The starting design was a 117-residue nanobody modelled against an NTF2-related export protein from Neoptera, possibly a single domain of it.

Target sequence: MSFYQMMRTQIDTACTTAEAFTKLYYESVDKKRHQMARLYMDNGLLVWNGNGANGKDDIQKFFQELPRTEHTLTTLDAQPIVDDAVATQLTFLIQVSGTVRLSGAPMKPFQQTFMITAQGDKWKIVSDCFRLQDGLF

Starting nanobody, numbered sequentially along the chain: QVQLVESGGGLVQSGDSLRLSCTASGRLSDLYFVGWYRQAPGKRRELVADINYDGETYYADSVKGRFTISRDNTKDTVYLQMNSLKPEDTAVYYCNALSLSLLEDYWGKGTQVTVSS

Predicted complex (target, then binder):
């Protein structure tokens, strides 16, 4: 398999994985918040609208305290992070935009960026940055 | 589709133990989360415990220290060991699973647990 064919395969995998992973992520945060920390690496980093949480315990506490959410996705982009030197562990950058409704409040636009890495055939979040786009601009 | 079959429910006395089993029709290792919810009469269905593919567990506060969830991928089965049972644990217990590839909640039909005083 040529380098070009391998890169095309990774791009296709990134798109498919991003669709599946973001559906899992937003289902979990909207309906099954006890699952959230276990989607992250042990040393995973969350920055939620300027509020940082590092590691599973802090991330779980953050999501348990966050008001109930309903997310609707508008855009989804994904790309592999290429390291052809040694890496056998796929890592993808995922960018999401959409709207979120926090309990009883009007819908707000958001943008979210994930870096996810493969552990076998499963995926964990290395870093996660979420921004509401009406409160910080 | 994944089918989930619960077993092990029954009528027991306060202080007794029970072990529930949830067997998946597909490979358990393909599921991101598998766990147990319960619903008592007149109450909402509530989380009891779940376990992810890495073996990481989560327990509701009301069952911590008394219940243990575990998985056996060779039998495609998740177990809930329920110790020191209380009348408040009386409910229908449902197995639930979530898969990455299809993003569907799969639910079992439930198994009744009744704890008498």
């Amino acid at each position: 398999m040529s380098f070009y064919q391998m890169m095309r395969t990774q791009i296709d995998t990134a798109c498919t994985t991003a669709e599946a992973f973001t559906k899992l992520y937003y289902e979990s945060v909207d309906k099954k918040r006890h699952q959230m920390a276990r989607l992250y690496m042990d040393n995973g980093l969350l920055v939620w609208n300027g509020n940082g949480a590092n590691g599973k315990d802090d991330i779980q506490k953050f999501f348990q305290e966050l008001p109930r959410t309903e997310h609707t996705l508008t855009t989804l982009d994904a790309q592999p992070i290429v390291d052809d030197a040694v890496a056998t562990q796929l890592t993808f950058l995922i960018q999401v935009s959409g709207t979120v409704r926090l309990s009883g409040a009007p819908m707000k636009p958001f943008q979210q960026t994930f870096m996810i890495t493969a552990q076998g055939d499963k995926w964990k979040i290395v870093s996660d940055c979420f921004r509401l786009q009406d409160g910080l601009f | 589709q994944v089918q989930l079959v619960e077993s092990g429910g029954g009528l027991v006395q306060s202080g007794d133990s029970l072990r529930l089993s949830c067997t998946a029709s597909g490979r358990l290792s393909d599921l991101y989360f598998v766990g147990w919810y319960r619903q008592a009469p007149g109450k909402r269905r509530e989380l009891v415990a779940d376990i992810n593919y890495d073996g990481e567990t989560y327990y509701a506060d009301s069952v911590k220290g008394r219940f243990t969830i575990s998985r056996d991928n060779t039998k495609d089965t998740v177990y809930l060991q329920m110790n020191s049972l209380k009348p408040e644990d009386t409910a229908v217990y449902y197995c639930n699973a979530l898969s990455l590839s299809l993003l569907e909640d799969y639910w079992g039909k439930g198994t009744q647990v009744t704890v008498s005083s």

The binder's CDR3 lay along the target helix bearing Ala20, Lys23 and Leu24. CDR1 and CDR2 covered a helical stretch of the target at His34, Gln35, Arg38 and Leu39, and reached the strand carrying Lys122, Trp123 and Lys124. All structures and binding changes here were computed, not measured. Each candidate was built on the baseline, the best design up to that point.

Candidate 1 combined p.Tyr58Leu and p.Leu100Lys. Binder Tyr58 had rested on target His34 and hydrogen-bonded to Gln64, while Leu100 covered target Ala20 and Leu24. Predicted affinity fell far below the baseline. No reliable pose emerged, perhaps because a charge entered a nonpolar patch while His34 lost its aromatic partner.

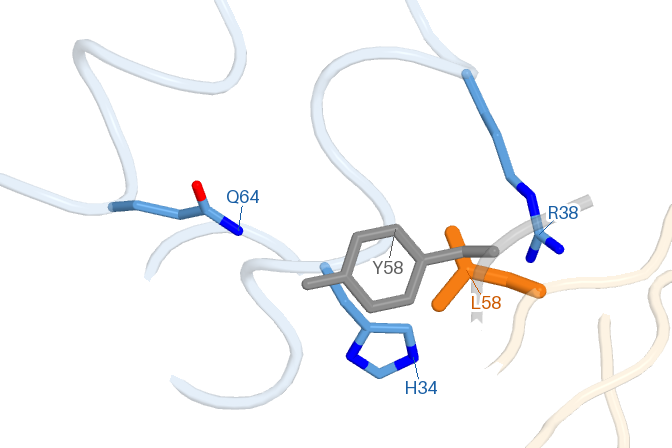
The p.Tyr58Leu site with target His34, Arg38 and Gln64; close-ups show old side chains gray, new ones orange and target residues blue. Here and below, any dashes link polar atoms that lie close in one sampled model; a bond that most other predictions lack is treated as absent in the text.

Candidate 2 carried p.Ser29Arg and p.Asp105Ile. Ser29 had made a backbone hydrogen bond with target Lys122; Asp105 formed a salt bridge with target Lys32 but sat near Glu27. With both in place, modelled binding was much weaker. Docking became uncertain; arginine beside a target lysine was one plausible cause.

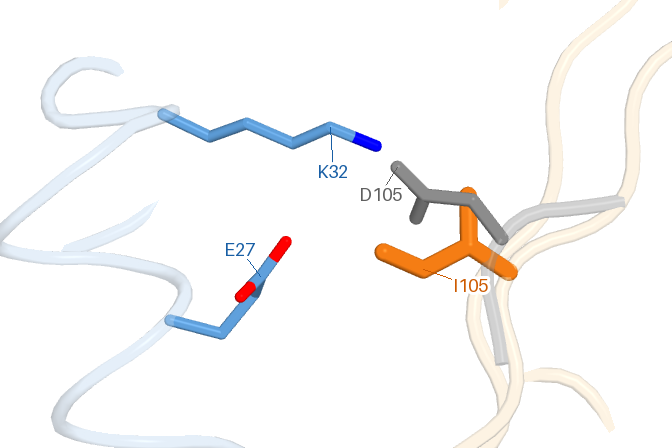
p.Asp105Ile overlaid on the baseline pose, with target Glu27 and Lys32.

Candidate 3 introduced p.Tyr53Trp and p.Tyr58Phe in CDR2. Tyr53 had leaned on target Lys122 and hydrogen-bonded to the Trp123 backbone; Tyr58 met target His34 and Gln64. Once both were changed, the binder was predicted to bind more tightly, and this became the baseline. Both hydrogen bonds disappeared, but Trp53 spanned Lys122 and Lys124 while Phe58 stayed against His34. Broader coverage of the lysines' hydrocarbon stems may have outweighed the loss.

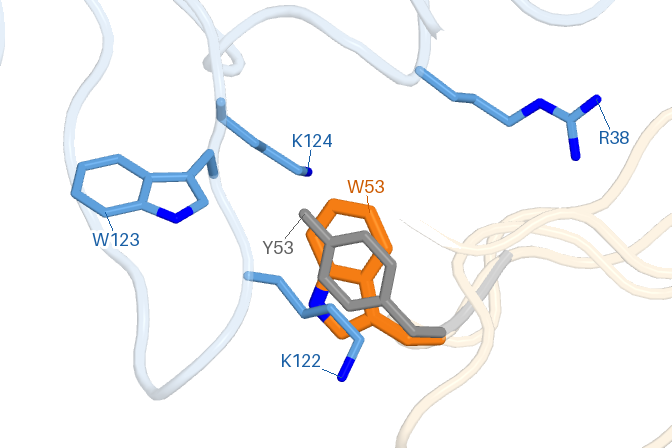
p.Tyr53Trp with target Arg38, Lys122, Trp123 and Lys124.

Candidate 4 paired p.Asp50Asn with p.Phe58Tyr. Asp50 had hydrogen-bonded to target His34, Gln35 and Arg38, also pairing with that arginine's charge; Phe58 touched His34. Computed affinity was sharply diminished, with no dependable pose. Since the starting design accommodated Tyr58, neutralizing Asp50 was the likelier cause.

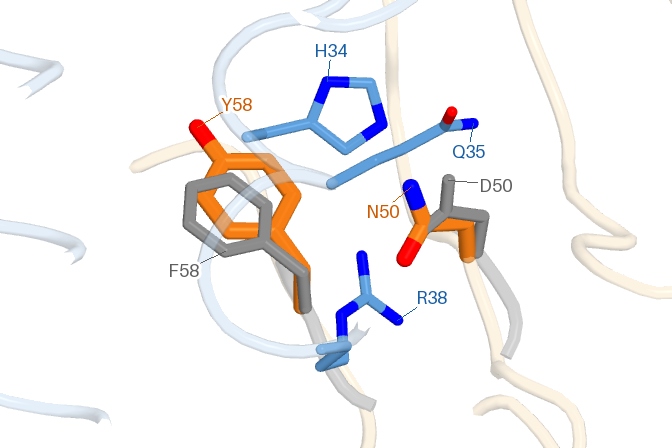
p.Asp50Asn and p.Phe58Tyr overlaid on the baseline pose, with target His34, Gln35 and Arg38.

Candidate 5 made p.Asp50Gln and p.Asp54Ala, replacing the salt-bridge partners of target Arg38 and Lys124, respectively. With these substitutions, predicted binding was far weaker. The complex could not be placed reliably, again suggesting that this basic surface needed acidic partners.

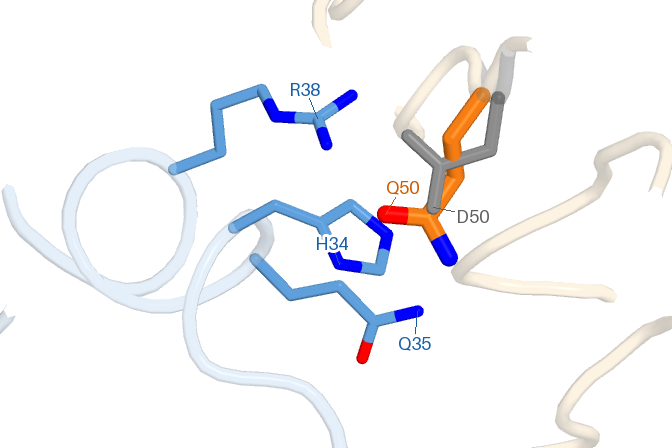
p.Asp50Gln overlaid on the baseline pose, with target His34, Gln35 and Arg38.

Candidate 6 joined p.Phe33Trp to p.Ile51Asp. Phe33 had nestled against target Gln35, Arg38 and Leu39, whereas Ile51 only grazed Arg38. The resulting binder was expected to bind much more loosely. Its pose was unresolved: tryptophan may have crowded the site, or aspartate disturbed a position that usually faces the nanobody core.

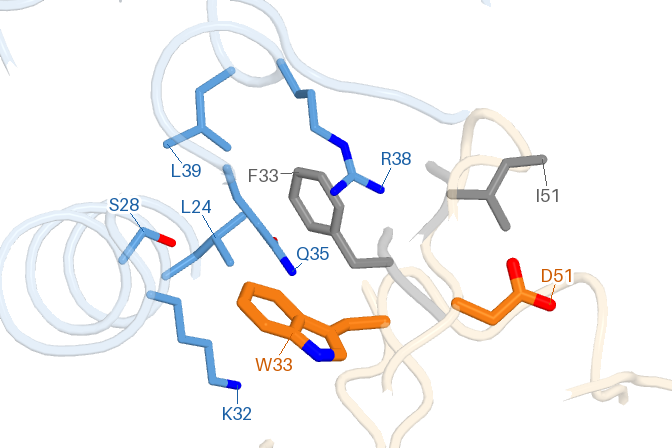
p.Phe33Trp and p.Ile51Asp with target Leu24, Gln35, Arg38 and Leu39.

Candidate 7 placed p.Leu103Asp and p.Asp105Pro in CDR3. Leu103 had brushed target Lys23, and Asp105 sat between target Lys32 and Glu27. Predicted affinity was essentially retained, and the baseline stood. Asp103 made no lasting contact, while Pro105 rested against Glu27. Relief of charge repulsion may have offset the lost salt bridge.

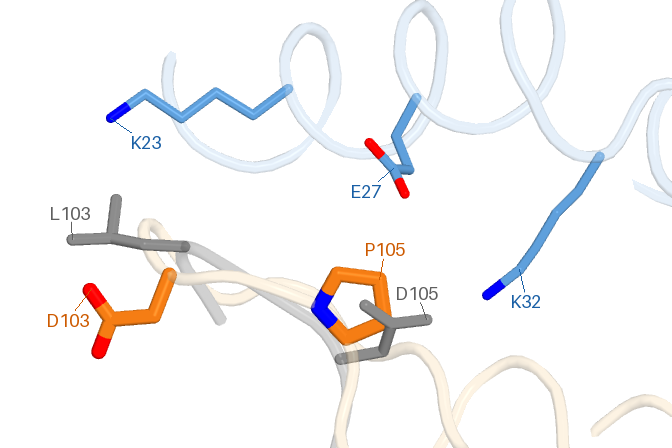
p.Leu103Asp and p.Asp105Pro with target Lys23, Glu27 and Lys32.

Candidate 8 comprised p.Gly55Asp and p.Leu98Phe. Gly55 had no persistent target contact; Leu98 lay against target Leu24. With the pair installed, modelled binding was stronger, and both were carried forward. Asp55 stayed off the target and Phe98 still met Leu24. The ring may have filled the space better, though the unchanged contacts did not explain the gain.

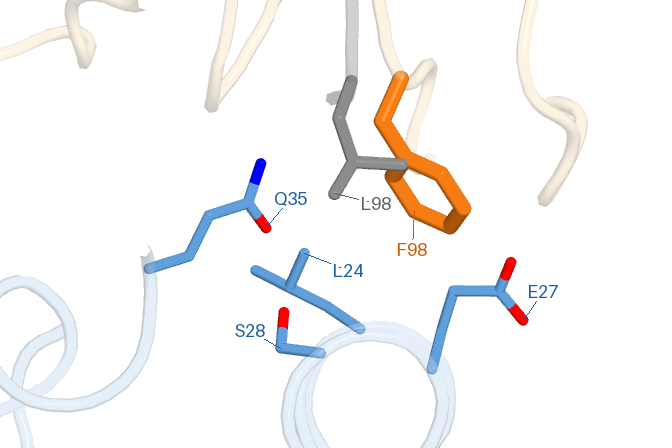
p.Leu98Phe with target Leu24, Glu27, Ser28 and Gln35.

Candidate 9 tested p.Asn52Asp and p.Leu103Val. Asn52 had skimmed target Arg38, and Leu103 touched target Ala20 and Lys23. Once altered, the binder was predicted to hold more loosely. Asp52 pressed against Arg38, and Val103 kept its neighbours while adding a backbone hydrogen bond to Lys23. However, binder Asp50 lost its backbone bond to Arg38, Trp53 left target Gln119, and Glu56 lost its bridge to target Lys124. Another acid may have unsettled the already acidic CDR2.

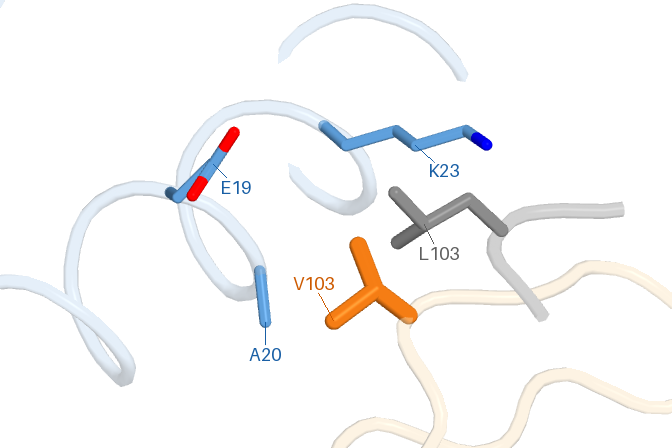
p.Leu103Val with target Glu19, Ala20 and Lys23.

Candidate 10 brought together p.Leu100Phe and p.Asp105Ser. Leu100 had covered target Ala20 and Leu24, and Asp105 paired with target Lys32. Computed affinity improved, giving a new baseline. Phe100 reached target Thr17, Ala20, Phe21 and Trp123, Ser105 hydrogen-bonded to Glu27, and binder Phe98 gained contact with Lys23. Fuller occupation of an aromatic pocket and a neutral partner for Glu27 could each have helped.

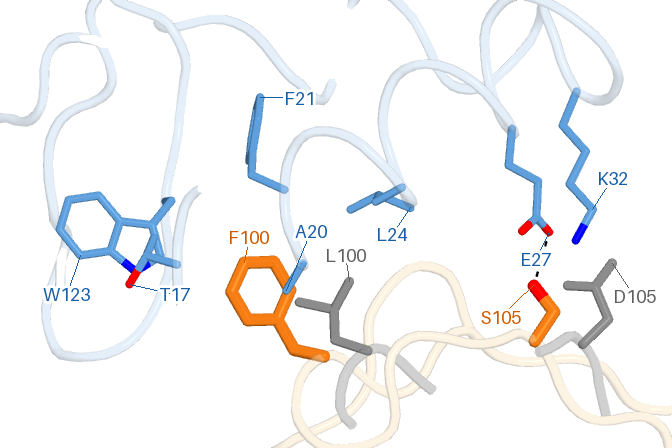
p.Leu100Phe and p.Asp105Ser with target Thr17, Ala20, Phe21, Glu27 and Trp123.

Candidate 11 contained p.Phe33Leu and p.Asn52Asp. Phe33 had contacted target Leu24, Gln35, Arg38 and Leu39, with Asn52 at the margin of Arg38. With both present, predicted binding was much weaker. No trustworthy pose remained. Asp52 had previously allowed docking, so underfilling the Phe33 site probably contributed.

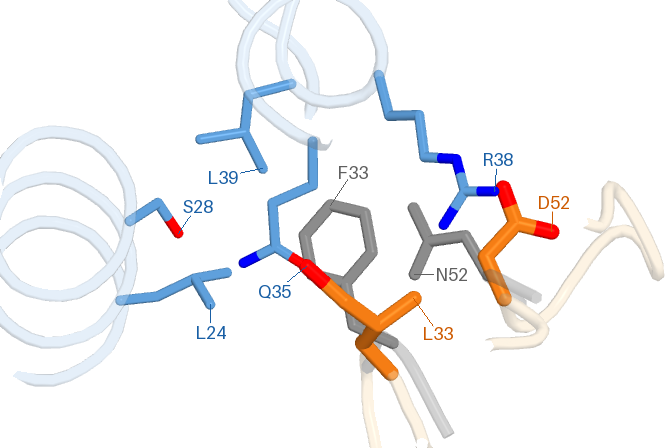
p.Phe33Leu and p.Asn52Asp with target Leu24, Gln35, Arg38 and Leu39.

Candidate 12 used p.Glu56Asp and p.Glu104Gly. Glu56 had engaged target Arg38 and bridged Lys56 and Lys124, close to the acidic Asp42; Glu104 had no regular partner. The variant was expected to bind as before and was not kept. Gly104 stayed clear, and the shorter Asp56 held Arg38 and Lys56 but withdrew from both Lys124 and Asp42, plausibly an even trade.

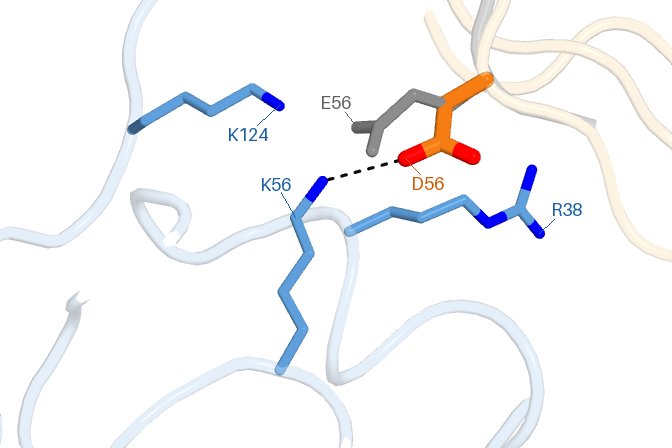
p.Glu56Asp with target Arg38, Lys56 and Lys124.

Candidate 13 swapped CDR1 aromatics through p.Tyr32Phe and p.Phe33Tyr. Tyr32 had touched target Leu24 and Lys122 and hydrogen-bonded to the Trp123 backbone; Phe33 sat among target Leu24, Gln35, Arg38 and Leu39. Predicted affinity dropped steeply, leaving the pose uncertain. Removing a bonding hydroxyl or forcing one into a snug site could each have been responsible.

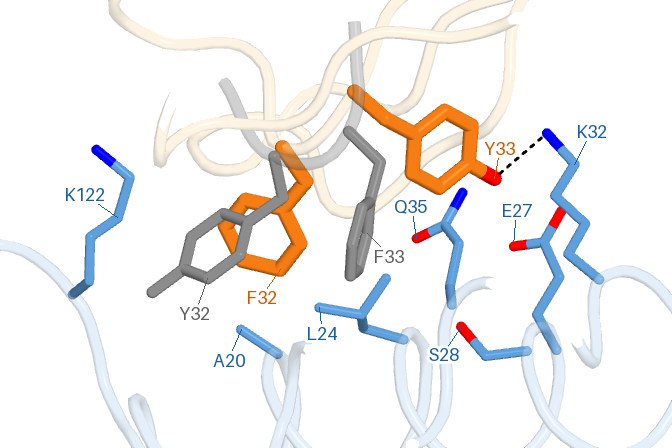
p.Tyr32Phe and p.Phe33Tyr with target Leu24, Gln35 and Lys122.

Candidate 14 combined p.Phe33Asp, at that same site, with p.Ile51Ser, where isoleucine had made glancing contact with target Arg38. With these changes, modelled binding was far weaker. No convincing complex formed, probably because the new polar residues could not replace hydrophobic bulk at the interface or within the binder.

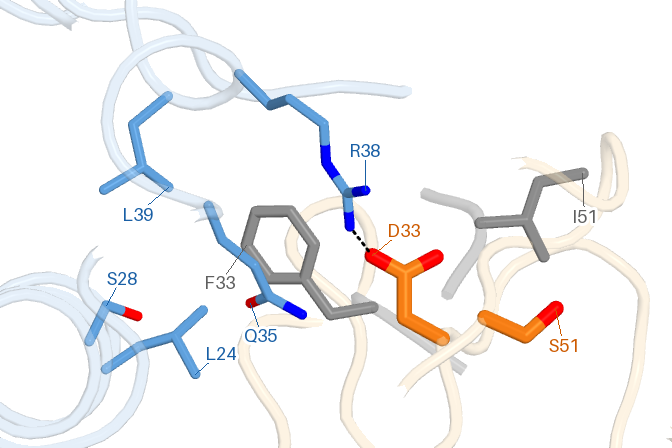
p.Phe33Asp and p.Ile51Ser with target Leu24, Gln35, Arg38 and Leu39.

Candidate 15 carried p.Trp53Phe and p.Asp54Glu. Trp53 had covered target Gln119, Lys122 and Lys124, and Asp54 paired with Lys124. Once substituted, the binder was predicted to bind more loosely. Phe53 kept the lysines but lost Gln119, while Glu54 preserved the salt bridge. The smaller ring or a less comfortable fit of the longer acid might have accounted for the decline.

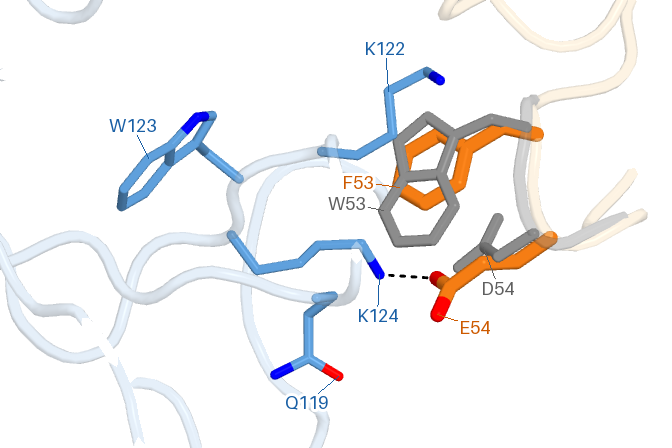
p.Trp53Phe and p.Asp54Glu with target Gln119, Lys122, Trp123 and Lys124.

Candidate 16 repeated p.Trp53Phe, at the contact with target Gln119, Lys122 and Lys124, alongside p.Ser101Arg, where serine had no stable partner. Computed affinity was about unchanged, so the baseline remained. Phe53 again lost Gln119, Arg101 stayed unengaged, and binder Phe100 exchanged target Thr17 for Leu24. This made Glu54 the likelier liability in candidate 15, unless Arg101 compensated indirectly.

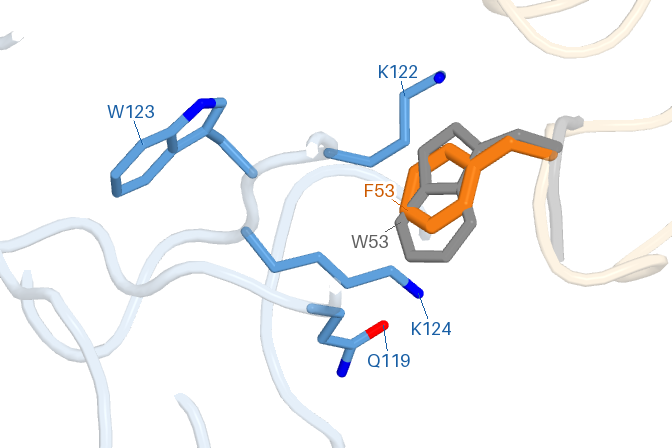
p.Trp53Phe with target Gln119, Lys122, Trp123 and Lys124.

Candidate 17 introduced p.Ser29Tyr and p.Phe100Lys. Ser29 had made its backbone bond with target Lys122, and Phe100 occupied the target pocket around Phe21 and Trp123. With both in place, predicted binding was much weaker. The pose shifted: Tyr29 lacked a consistent contact, and Lys100 instead hydrogen-bonded to the backbone of target Asp121. Binder Tyr32 lost its bond to Trp123, and Phe33 left Leu24. As in candidate 1, lysine seemed ill-suited to this nonpolar site, though Tyr29 may also have mattered.

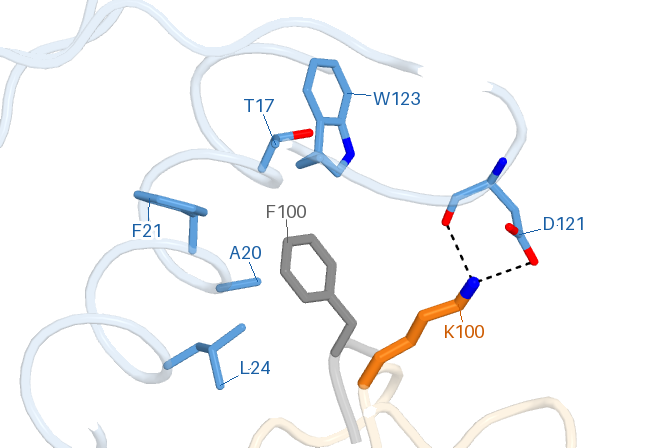
p.Phe100Lys with target Thr17, Ala20, Phe21, Asp121 and Trp123.

Candidate 10 was the best overall, with a confidently modelled interface and far stronger predicted binding than the start. It carried p.Tyr53Trp, p.Gly55Asp, p.Tyr58Phe, p.Leu98Phe, p.Leu100Phe and p.Asp105Ser.

Final sequence: QVQLVESGGGLVQSGDSLRLSCTASGRLSDLYFVGWYRQAPGKRRELVADINWDDETFYADSVKGRFTISRDNTKDTVYLQMNSLKPEDTAVYYCNAFSFSLLESYWGKGTQVTVSS

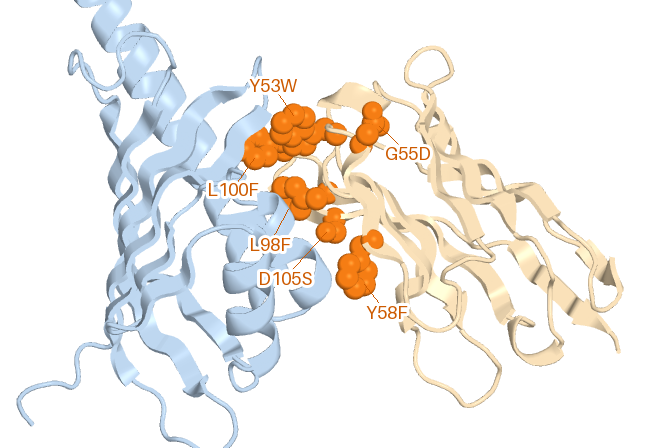
The final complex, with the target pale blue, the binder pale orange and side chains changed from the start as orange spheres.

Because substitutions came in pairs, individual contributions remained inferences. The predictions favored aromatic coverage of the target: binder Phe100 in the pocket around Phe21 and Trp123, Phe98 over Lys23 and Leu24, Phe58 against His34, and tryptophan, or possibly phenylalanine, at 53 across Lys122 and Lys124. They also favored keeping binder Phe33 by target Leu39, and Tyr32 bonded to the Trp123 backbone. The target's basic residues were best met by Asp50 for Arg38, Asp54 for Lys124, and either acid at binder position 56. Neutral serine at 105 suited target Glu27, while binder positions 101, 103 and 104 appeared more permissive. The changes to avoid, judging by the predictions, were replacing Phe33 or Ile51, neutralizing Asp50, enlarging Ser29, adding an acid at 52, and putting lysine at 100.